# Substitutions in a minibinder against a Reichenbachiella PKD domain-containing protein

The target was a PKD domain-containing protein from Reichenbachiella.

Target sequence: MFMKYLVVLILGVFVNNSVAQTSDYDSVYLLNNCVVLDAKESIQADRADLIYKWTFANDTIKYGEVAAHCYDSLGTYDIVLSVIDPQANALFEEEWLFQVTIAENYRLSFELQRQGSNIISAIPTLSFQNAPNRIGYFWDFGDGKFATGEEVEHEYLQEGRYHVRLLAKVEGQDQIINLSLNRTIVIEGDEDI

Starting binder sequence: EDDELKLFYARDEDNNLIGYTLFEEDENGTFTLLEEYSEYPGMRFFFFFDDDDDDYDIFFFPR

Modelled complex:
């Protein structure tokens, strides 16, 4: 038996340490624990009499070319689409297996505001659809100094190019998610910026 | 004024030491990294905590 495999990422975004590779701060996704699946996106069939059977978690079954399902918790769930030919009393083709990941949708960013030639204010921002239970912010200023909290002020003792890293521990409703992001700042005397 | 030394460590499920970080915390809450160890080359542990909490947060990420 050959089963076609398609991973559908519906409105959930896993945020990991590679987030620092994206400078895109304009994406926000809703995390509503629900998915909508359309069989026509996966199966080309010209027959109007086919029966579309969707099997979701906990043996929940729904019929129709389009089906929606909402999950009680975060996680990765299997979904099986069975397309039935009622004339042959058999499957029209091999079943489709989908995996859907329902995850918290958090986006981390931060701003560095100069307060003088060698002093900065570091200001974090976390975007979310559902408020986390707790957020911890941790700063690596790239000069061997670190701090915790929001709106941290930092003084660089020497001119140079520094990699400022923000780490956030986000305690969501069902899981803990670690985010990191870094930016380069130049402290006086560097002409490249 | 004397700064406070803080030593944090991580152990695996078998209680083997896999990392540590030694910080010096000044009166303003700024930490200076004095020494670190990670069993995994190219990786770093950070350890942060609330002042009133015995637990601390562990970050494990590429250097």
């Amino acid at each position: 038996m050959f089963m076609k495999y398609l991973v559908v990422l519906i409105l959930g975004v896993f945020v990991n340490n590679s987030v620092a590779q994206t400078s895109d701060y304009d994406s926000v996704y809703l995390l509503n624990n629900c998915v909508v699946l359309d069989a026509k996106e996966s199966i080309q069939a010209d027959r109007a009499d086919l029966i579309y059977k969707w099997t979701f978690a906990n043996d929940t079954i729904k019929y129709g070319e389009v089906a929606a399902h909402c999950y009680d918790s975060l996680g990765t769930y299997d979904i099986v689409l069975s397309v039935i030919d009622p004339q042959a009393n058999a499957l029209f083709e091999e079943e489709w297996l989908f995996q859907v990941t329902i995850a918290e949708n958090y986006r981390l960013s931060f701003e560095l505001q100069r307060q003088g030639s060698n002093i900065i204010s570091a200001i974090p921002t976390l975007s979310f659809q559902n408020a986390p239970n707790r957020i911890g912010y941790f700063w690596d200023f790239g000069d061997g100094k670190f701090a915790t909290g929001e709106e941290v002020e930092h003084e660089y003792l020497q001119e140079g190019r520094y990699h400022v890293r923000l780490l956030a521990k986000v305690e969501g409703q069902d899981q803990i998610i670690n985010l990191s992001l870094n930016r380069t700042i130049v402290i006086e005397g560097d002409e490249d910026i | 004024e004397d700064d406070e030394l803080k030593l944090f460590y991580a152990r695996d499920e078998d209680n083997n030491l896999i990392g540590y970080t030694l910080f010096e915390e000044d009166e303003n809450g700024t930490f200076t990294l004095l020494e670190e160890y990670s069993e995994y080359p190219g990786m770093r542990f950070f350890f942060f905590f609330d002042d009133d909490d015995d637990d601390y947060d562990i970050f494990f990420f590429p250097r």

All structures and effects on binding described here were predicted by computation, not measured.

## Design 1

Phe48Leu+Asp50Glu+Phe59Leu left predicted affinity about level with the starting binder, which remained the current lead. In a shifted pose, Leu48 kept the packing on target Phe138 and added Gly136, Tyr137 and Lys169. Glu50 preserved the salt bridge to target Arg134, and Leu59 still met target Leu167 and Asn178.

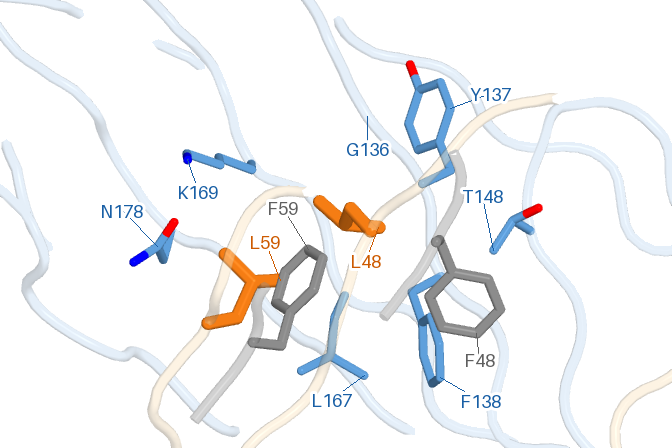
Phe48Leu and Phe59Leu (old side chains gray, new orange) near target Phe138, Leu167, Lys169 and Asn178 (blue). Dashes in these pictures mark polar contacts in a single prediction; some don't hold up in repeat predictions, and the text doesn't count them.

## Design 2

Arg63Glu made little difference to predicted binding and was dropped. Arg63 had only grazed target Arg165, and the variant could not be placed reliably.

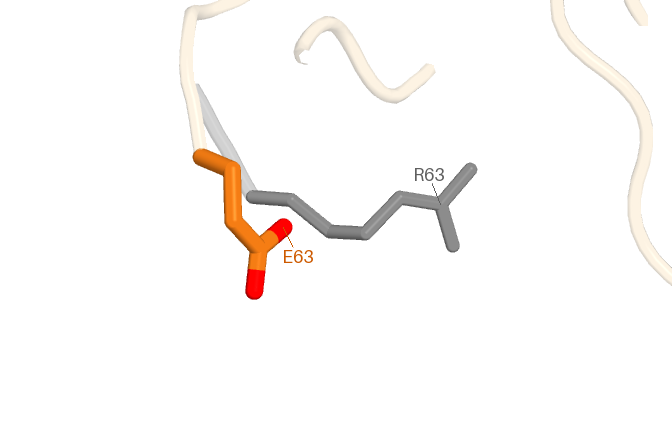
Arg63Glu overlaid on the earlier pose, with no target residue close enough to draw.

## Design 3

Asp57Trp+Phe61Leu gave a comparable predicted binder and was not kept. Asp57 had formed a salt bridge with target Lys169, and Phe61 had rested against target Arg165 and Leu167. An uncertain pose left the tolerance unexplained.

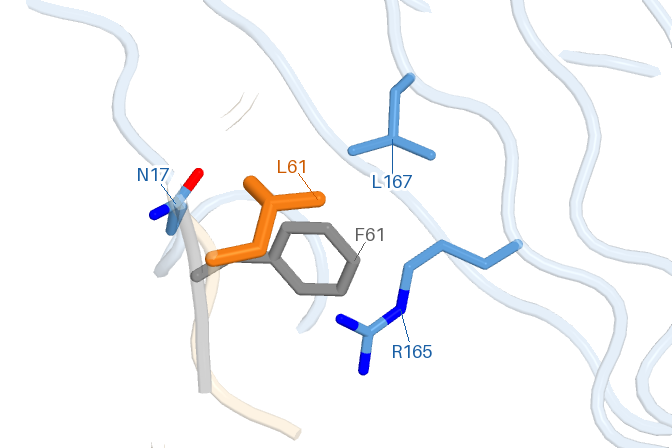
Phe61Leu overlaid on the earlier pose, near target Arg165 and Leu167.

## Design 4

Tyr40Arg increased predicted affinity and became the current lead. Neither side chain at this loop position touched the target steadily, suggesting an indirect effect. As the pose shifted, binder Phe48 reached target Gly136, binder Asp51 paired with target Arg134, and binder Phe59 left target Leu167.

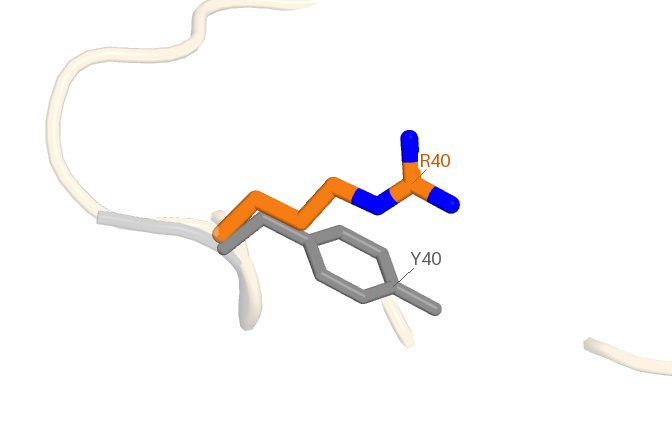
Tyr40Arg, with the old binder overlaid on the new pose and no target residue nearby.

## Design 5

Arg44Asn+Phe59Thr+Pro62Leu was predicted to bind far worse and was discarded. In the current lead, Arg44 formed a salt bridge with target Asp140, Phe59 lay against target Asn178, and the Pro62 backbone hydrogen-bonded to target Arg165. The variant had no reliable pose, and no single substitution could be blamed.

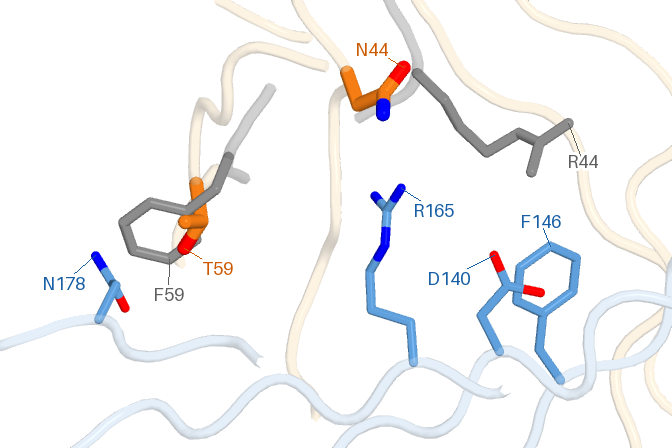
Phe59Thr and Arg44Asn with target Asp140, Phe146, Arg165 and Asn178.

## Design 6

With Phe31Asp+Phe48Ala, predicted affinity fell sharply, and the current lead stood. Phe31 had packed against target Phe146 and hydrogen-bonded to it, backbone to backbone. Phe48 had covered target Gly136 to Phe138 and Leu167 to Lys169. The new pose was uncertain, but losing both rings plausibly removed important nonpolar packing.

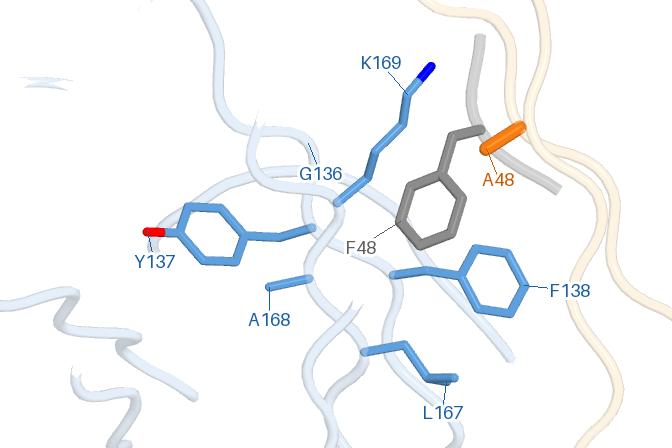
Phe48Ala overlaid on the earlier pose, near target Gly136 to Phe138 and Leu167 to Lys169.

## Design 7

Phe46Val+Phe59Glu was a better predicted binder and was carried forward. The smaller Val46 preserved packing on target Phe138 and Leu167. Where Phe59 had leaned on target Asn178, Glu59 hydrogen-bonded to it and formed a salt bridge with target Lys169. This charge pairing may have helped, although neither substitution was tested alone. Elsewhere, binder Phe47 reached target Thr148, and binder Asp57 replaced Asp51 in pairing with target Arg134.

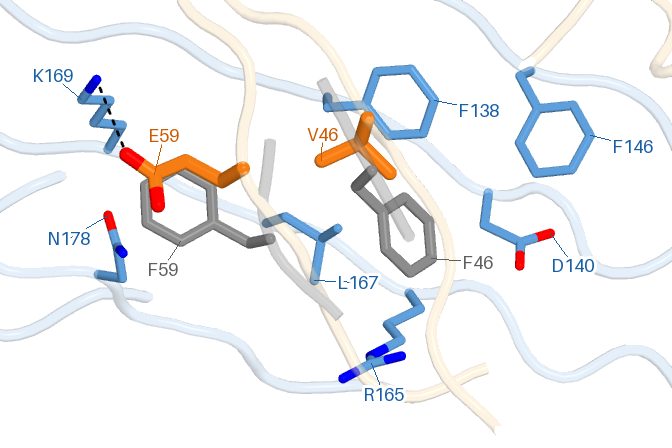
Phe46Val and Phe59Glu with target Phe138, Leu167, Lys169 and Asn178.

## Design 8

Asp57Leu left predicted affinity essentially unchanged and was not adopted. Asp57 had formed salt bridges with target Arg134 and Lys169 but sat near the target's acidic Glu171. Leu57 simply packed against Arg134, so relief from repulsion may have offset the lost attraction.

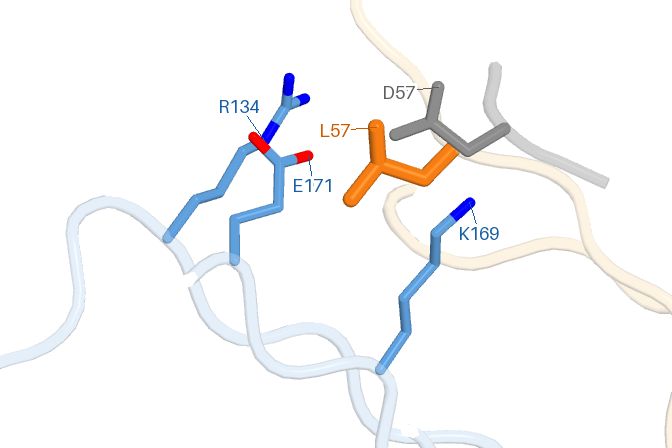
Asp57Leu with target Arg134, Lys169 and Glu171.

## Design 9

Phe31Trp+Glu59Lys was far less likely to bind, by the model, and was rejected. No dependable pose emerged. Lys59 might repel target Lys169, the former partner of Glu59, and tryptophan might fit poorly against target Phe146.

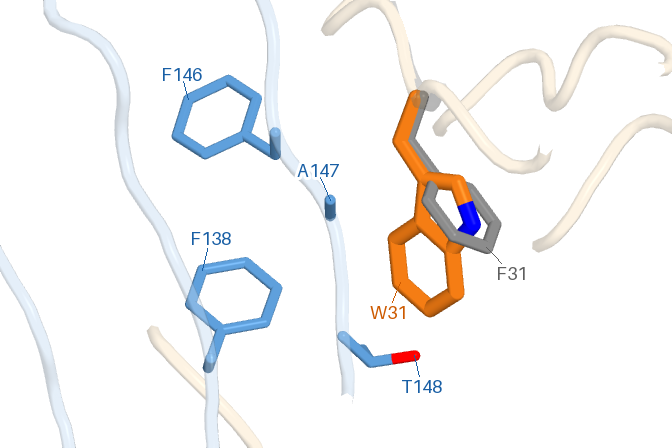
Phe31Trp with target Phe138, Phe146, Ala147 and Thr148.

## Design 10

Phe31Leu+Leu33Phe+Arg63Leu decreased predicted affinity and was set aside. Phe31 and Leu33 had both lain against target Phe146, whereas Arg63 only brushed target Arg165. Exchanging the side-chain shapes around Phe146 may have spoiled the fit, but the pose was too uncertain to tell.

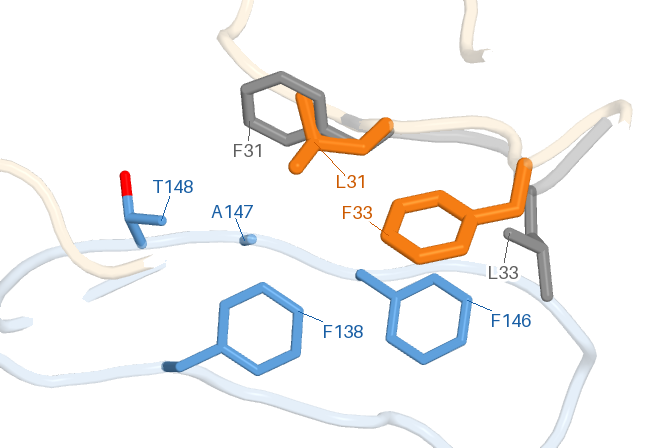
Phe31Leu and Leu33Phe overlaid on the earlier pose, near target Phe138 and Phe146.

## Design 11

Phe49Pro+Glu59Tyr+Phe61Tyr was predicted to bind about as well as the current lead, which was retained. Tyr59 still touched target Lys169 but lacked the glutamate's salt bridge and hydrogen bond. Pro49 gained packing on target Thr148, and Tyr61 added a hydrogen bond to target Asn178, so gains and losses may have cancelled.

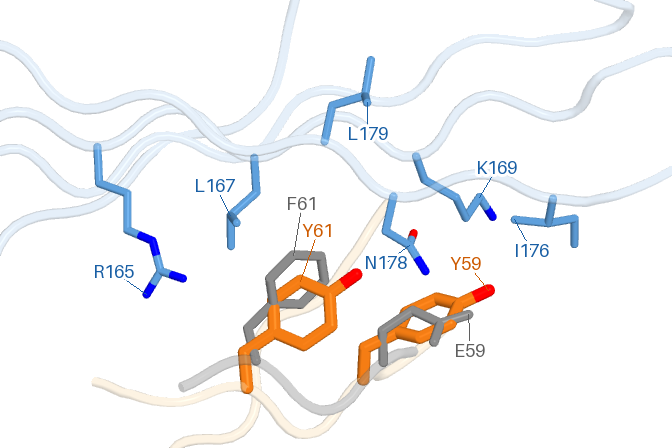
Phe61Tyr and Glu59Tyr with target Leu167, Lys169 and Asn178.

## Design 12

Phe23Tyr+Val46Leu was a poorer predicted binder and was dropped. Phe23 had contacted target Phe138 and Phe146, whereas Tyr23 reached only Phe146. Leu46, like valine, met target Phe138 and Leu167. Either the lost aromatic contact or the bulkier leucine could have been responsible.

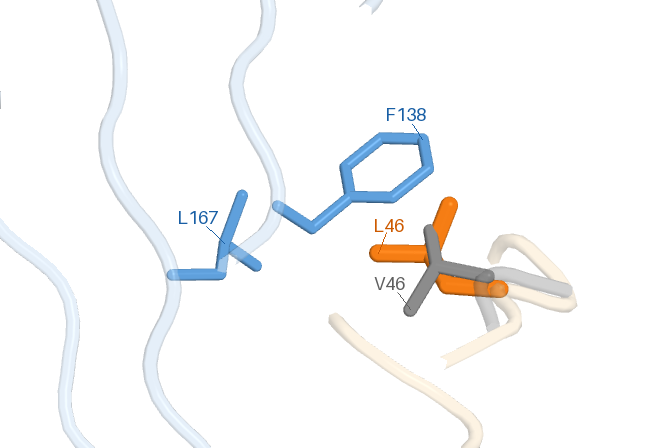
Val46Leu with target Phe138 and Leu167.

## Design 13

With Phe49Pro+Phe60Leu+Pro62Leu, predicted affinity rose, and this design became the current lead. Pro49 packed against target Thr148, where Phe49 had made no stable contact. Position 60 still lacked a steady partner, and Leu62 kept the backbone hydrogen bond to target Arg165. The new packing may have contributed, although design 11 had it without a net gain.

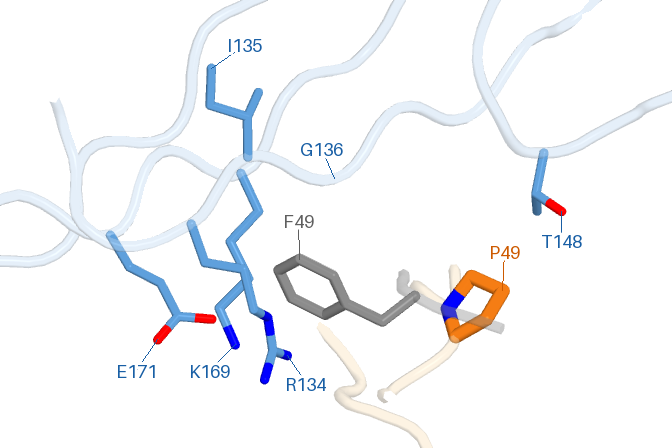
Phe49Pro with target Arg134, Gly136 and Thr148.

## Design 14

Asp53Pro+Leu62Pro was predicted to bind better and was carried forward. Neither residue at position 53 engaged the target steadily, and the restored Pro62 kept the backbone bond to target Arg165. The contacts did not explain the gain, though proline may have stiffened the binder.

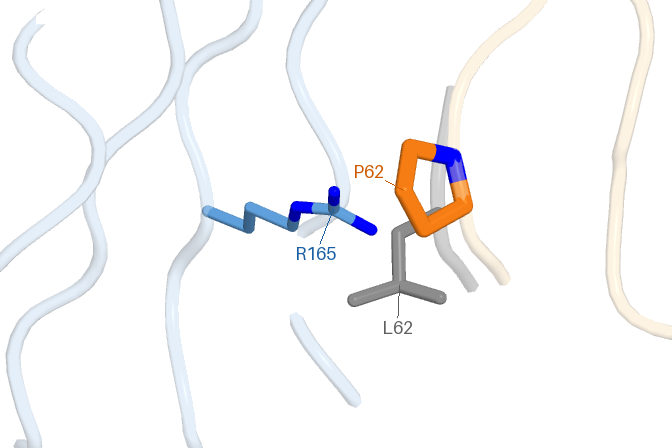
Leu62Pro with target Arg165.

## Design 15

Asp50Thr+Phe61Met was a much poorer predicted binder and was discarded. Thr50 only skimmed target Arg134, losing the aspartate's salt bridge, while Met61 kept the packing on target Leu167 and Asn178. The missing charge probably mattered, and the missing ring may have too.

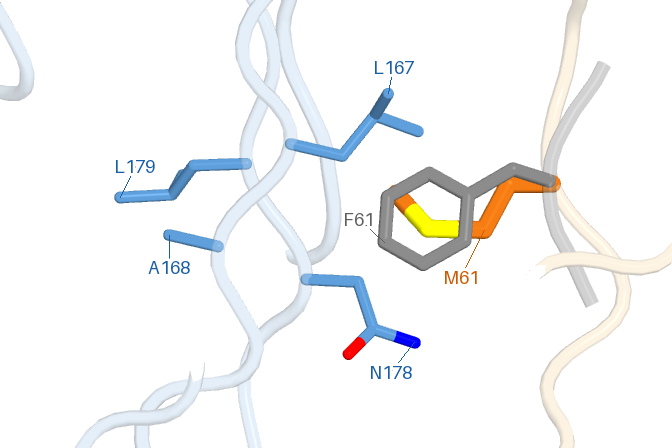
Phe61Met with target Leu167, Ala168, Asn178 and Leu179.

## Design 16

Phe23Leu+Phe31Met+Glu59Asn decreased predicted affinity greatly and was rejected. Leu23 lost target Phe138 and scarcely reached Phe146, although Met31 kept the backbone bond and packing there. Asn59 offered target Lys169 a hydrogen bond in place of a salt bridge. The pose shifted and binder Phe47 left target Phe138 and Thr148, suggesting that several losses accumulated.

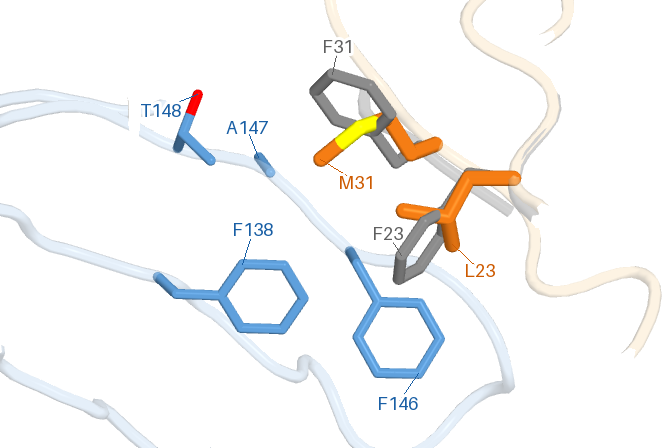
Phe31Met and Phe23Leu near target Phe138 and Phe146, with the old binder overlaid on the new pose.

## Design 17

By the model, Arg44Lys+Phe48Gln+Pro62Glu was much less likely to bind, and it was not kept. Arg44 had made only glancing contact, and Pro62 had bonded to target Arg165 through its backbone. Replacing the broadly packed Phe48 with polar glutamine therefore seemed the likeliest cause, but it was not isolated and the pose was unreliable.

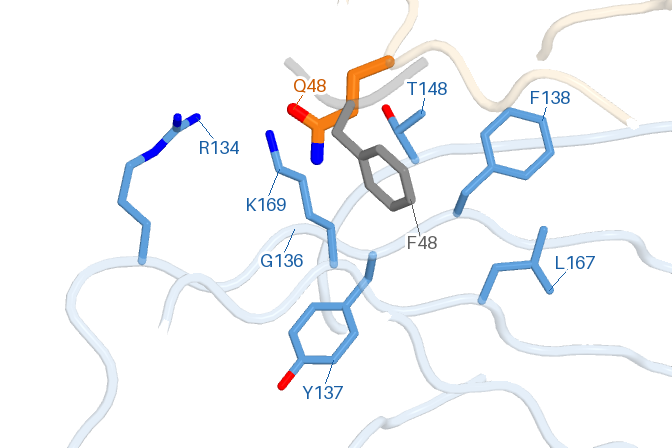
Phe48Gln overlaid on the earlier pose, near target Gly136, Phe138, Leu167 and Lys169.

## Design 18

Glu39Thr+Asp50Thr was predicted to bind worse, leaving the current lead in place. Loop position 39 had no lasting target contact before or after. Thr50 again forfeited the salt bridge to target Arg134, consistent with a preference for an acidic side chain there.

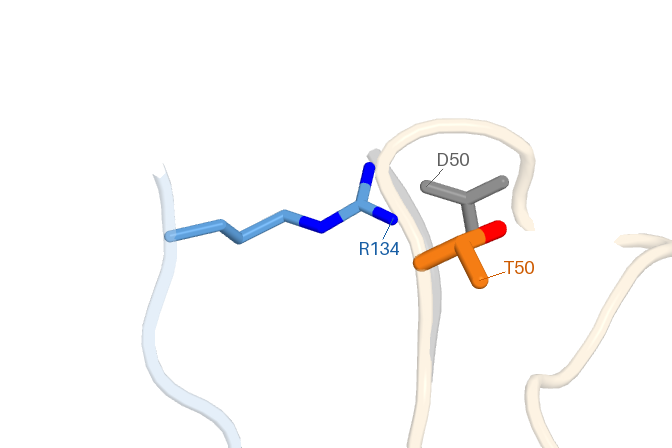
Asp50Thr with target Arg134.

## The final design and what the predictions favored

Design 14 was the best overall and a far better predicted binder than the start, from which it differed by Tyr40Arg+Phe46Val+Phe49Pro+Asp53Pro+Phe59Glu+Phe60Leu.

Final binder sequence: EDDELKLFYARDEDNNLIGYTLFEEDENGTFTLLEEYSERPGMRFVFFPDDDPDDYDIELFPR

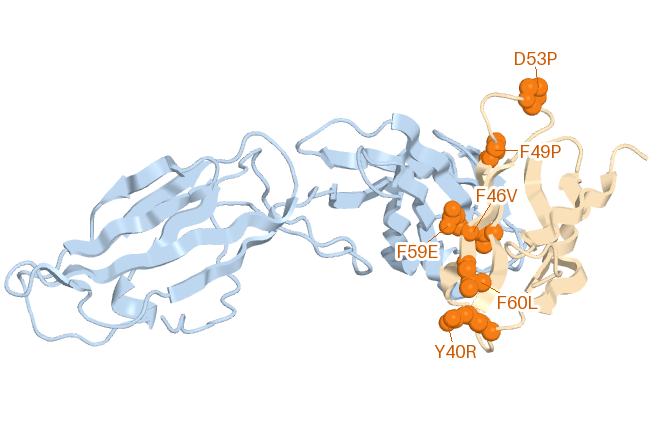
The final complex, with the target pale blue, the binder pale orange and side chains that differ from the start as orange spheres.

The predictions favored nonpolar binder strands laid over target Phe138, Phe146 and Leu167. On the binder, this meant phenylalanine at 23 and 31 and a large hydrophobic residue at 48, supported by Leu33, Val46, Phe47, Pro49 and Phe61. Backbone hydrogen bonds joined binder position 31 to target Phe146, and binder positions 62 and 63 to target Arg165.

Beside this patch, the predictions favored acidic binder residues at 50 and 59, facing target Arg134 and Lys169, whereas the charge at 57 was dispensable. Binder loops without steady contacts also mattered, as Arg40 showed.

The changes to avoid, all inferred from combined substitutions, were a small or polar residue at binder position 48, replacement of Phe23 or Phe31, loss of the acid at 50, and a positive charge at 59.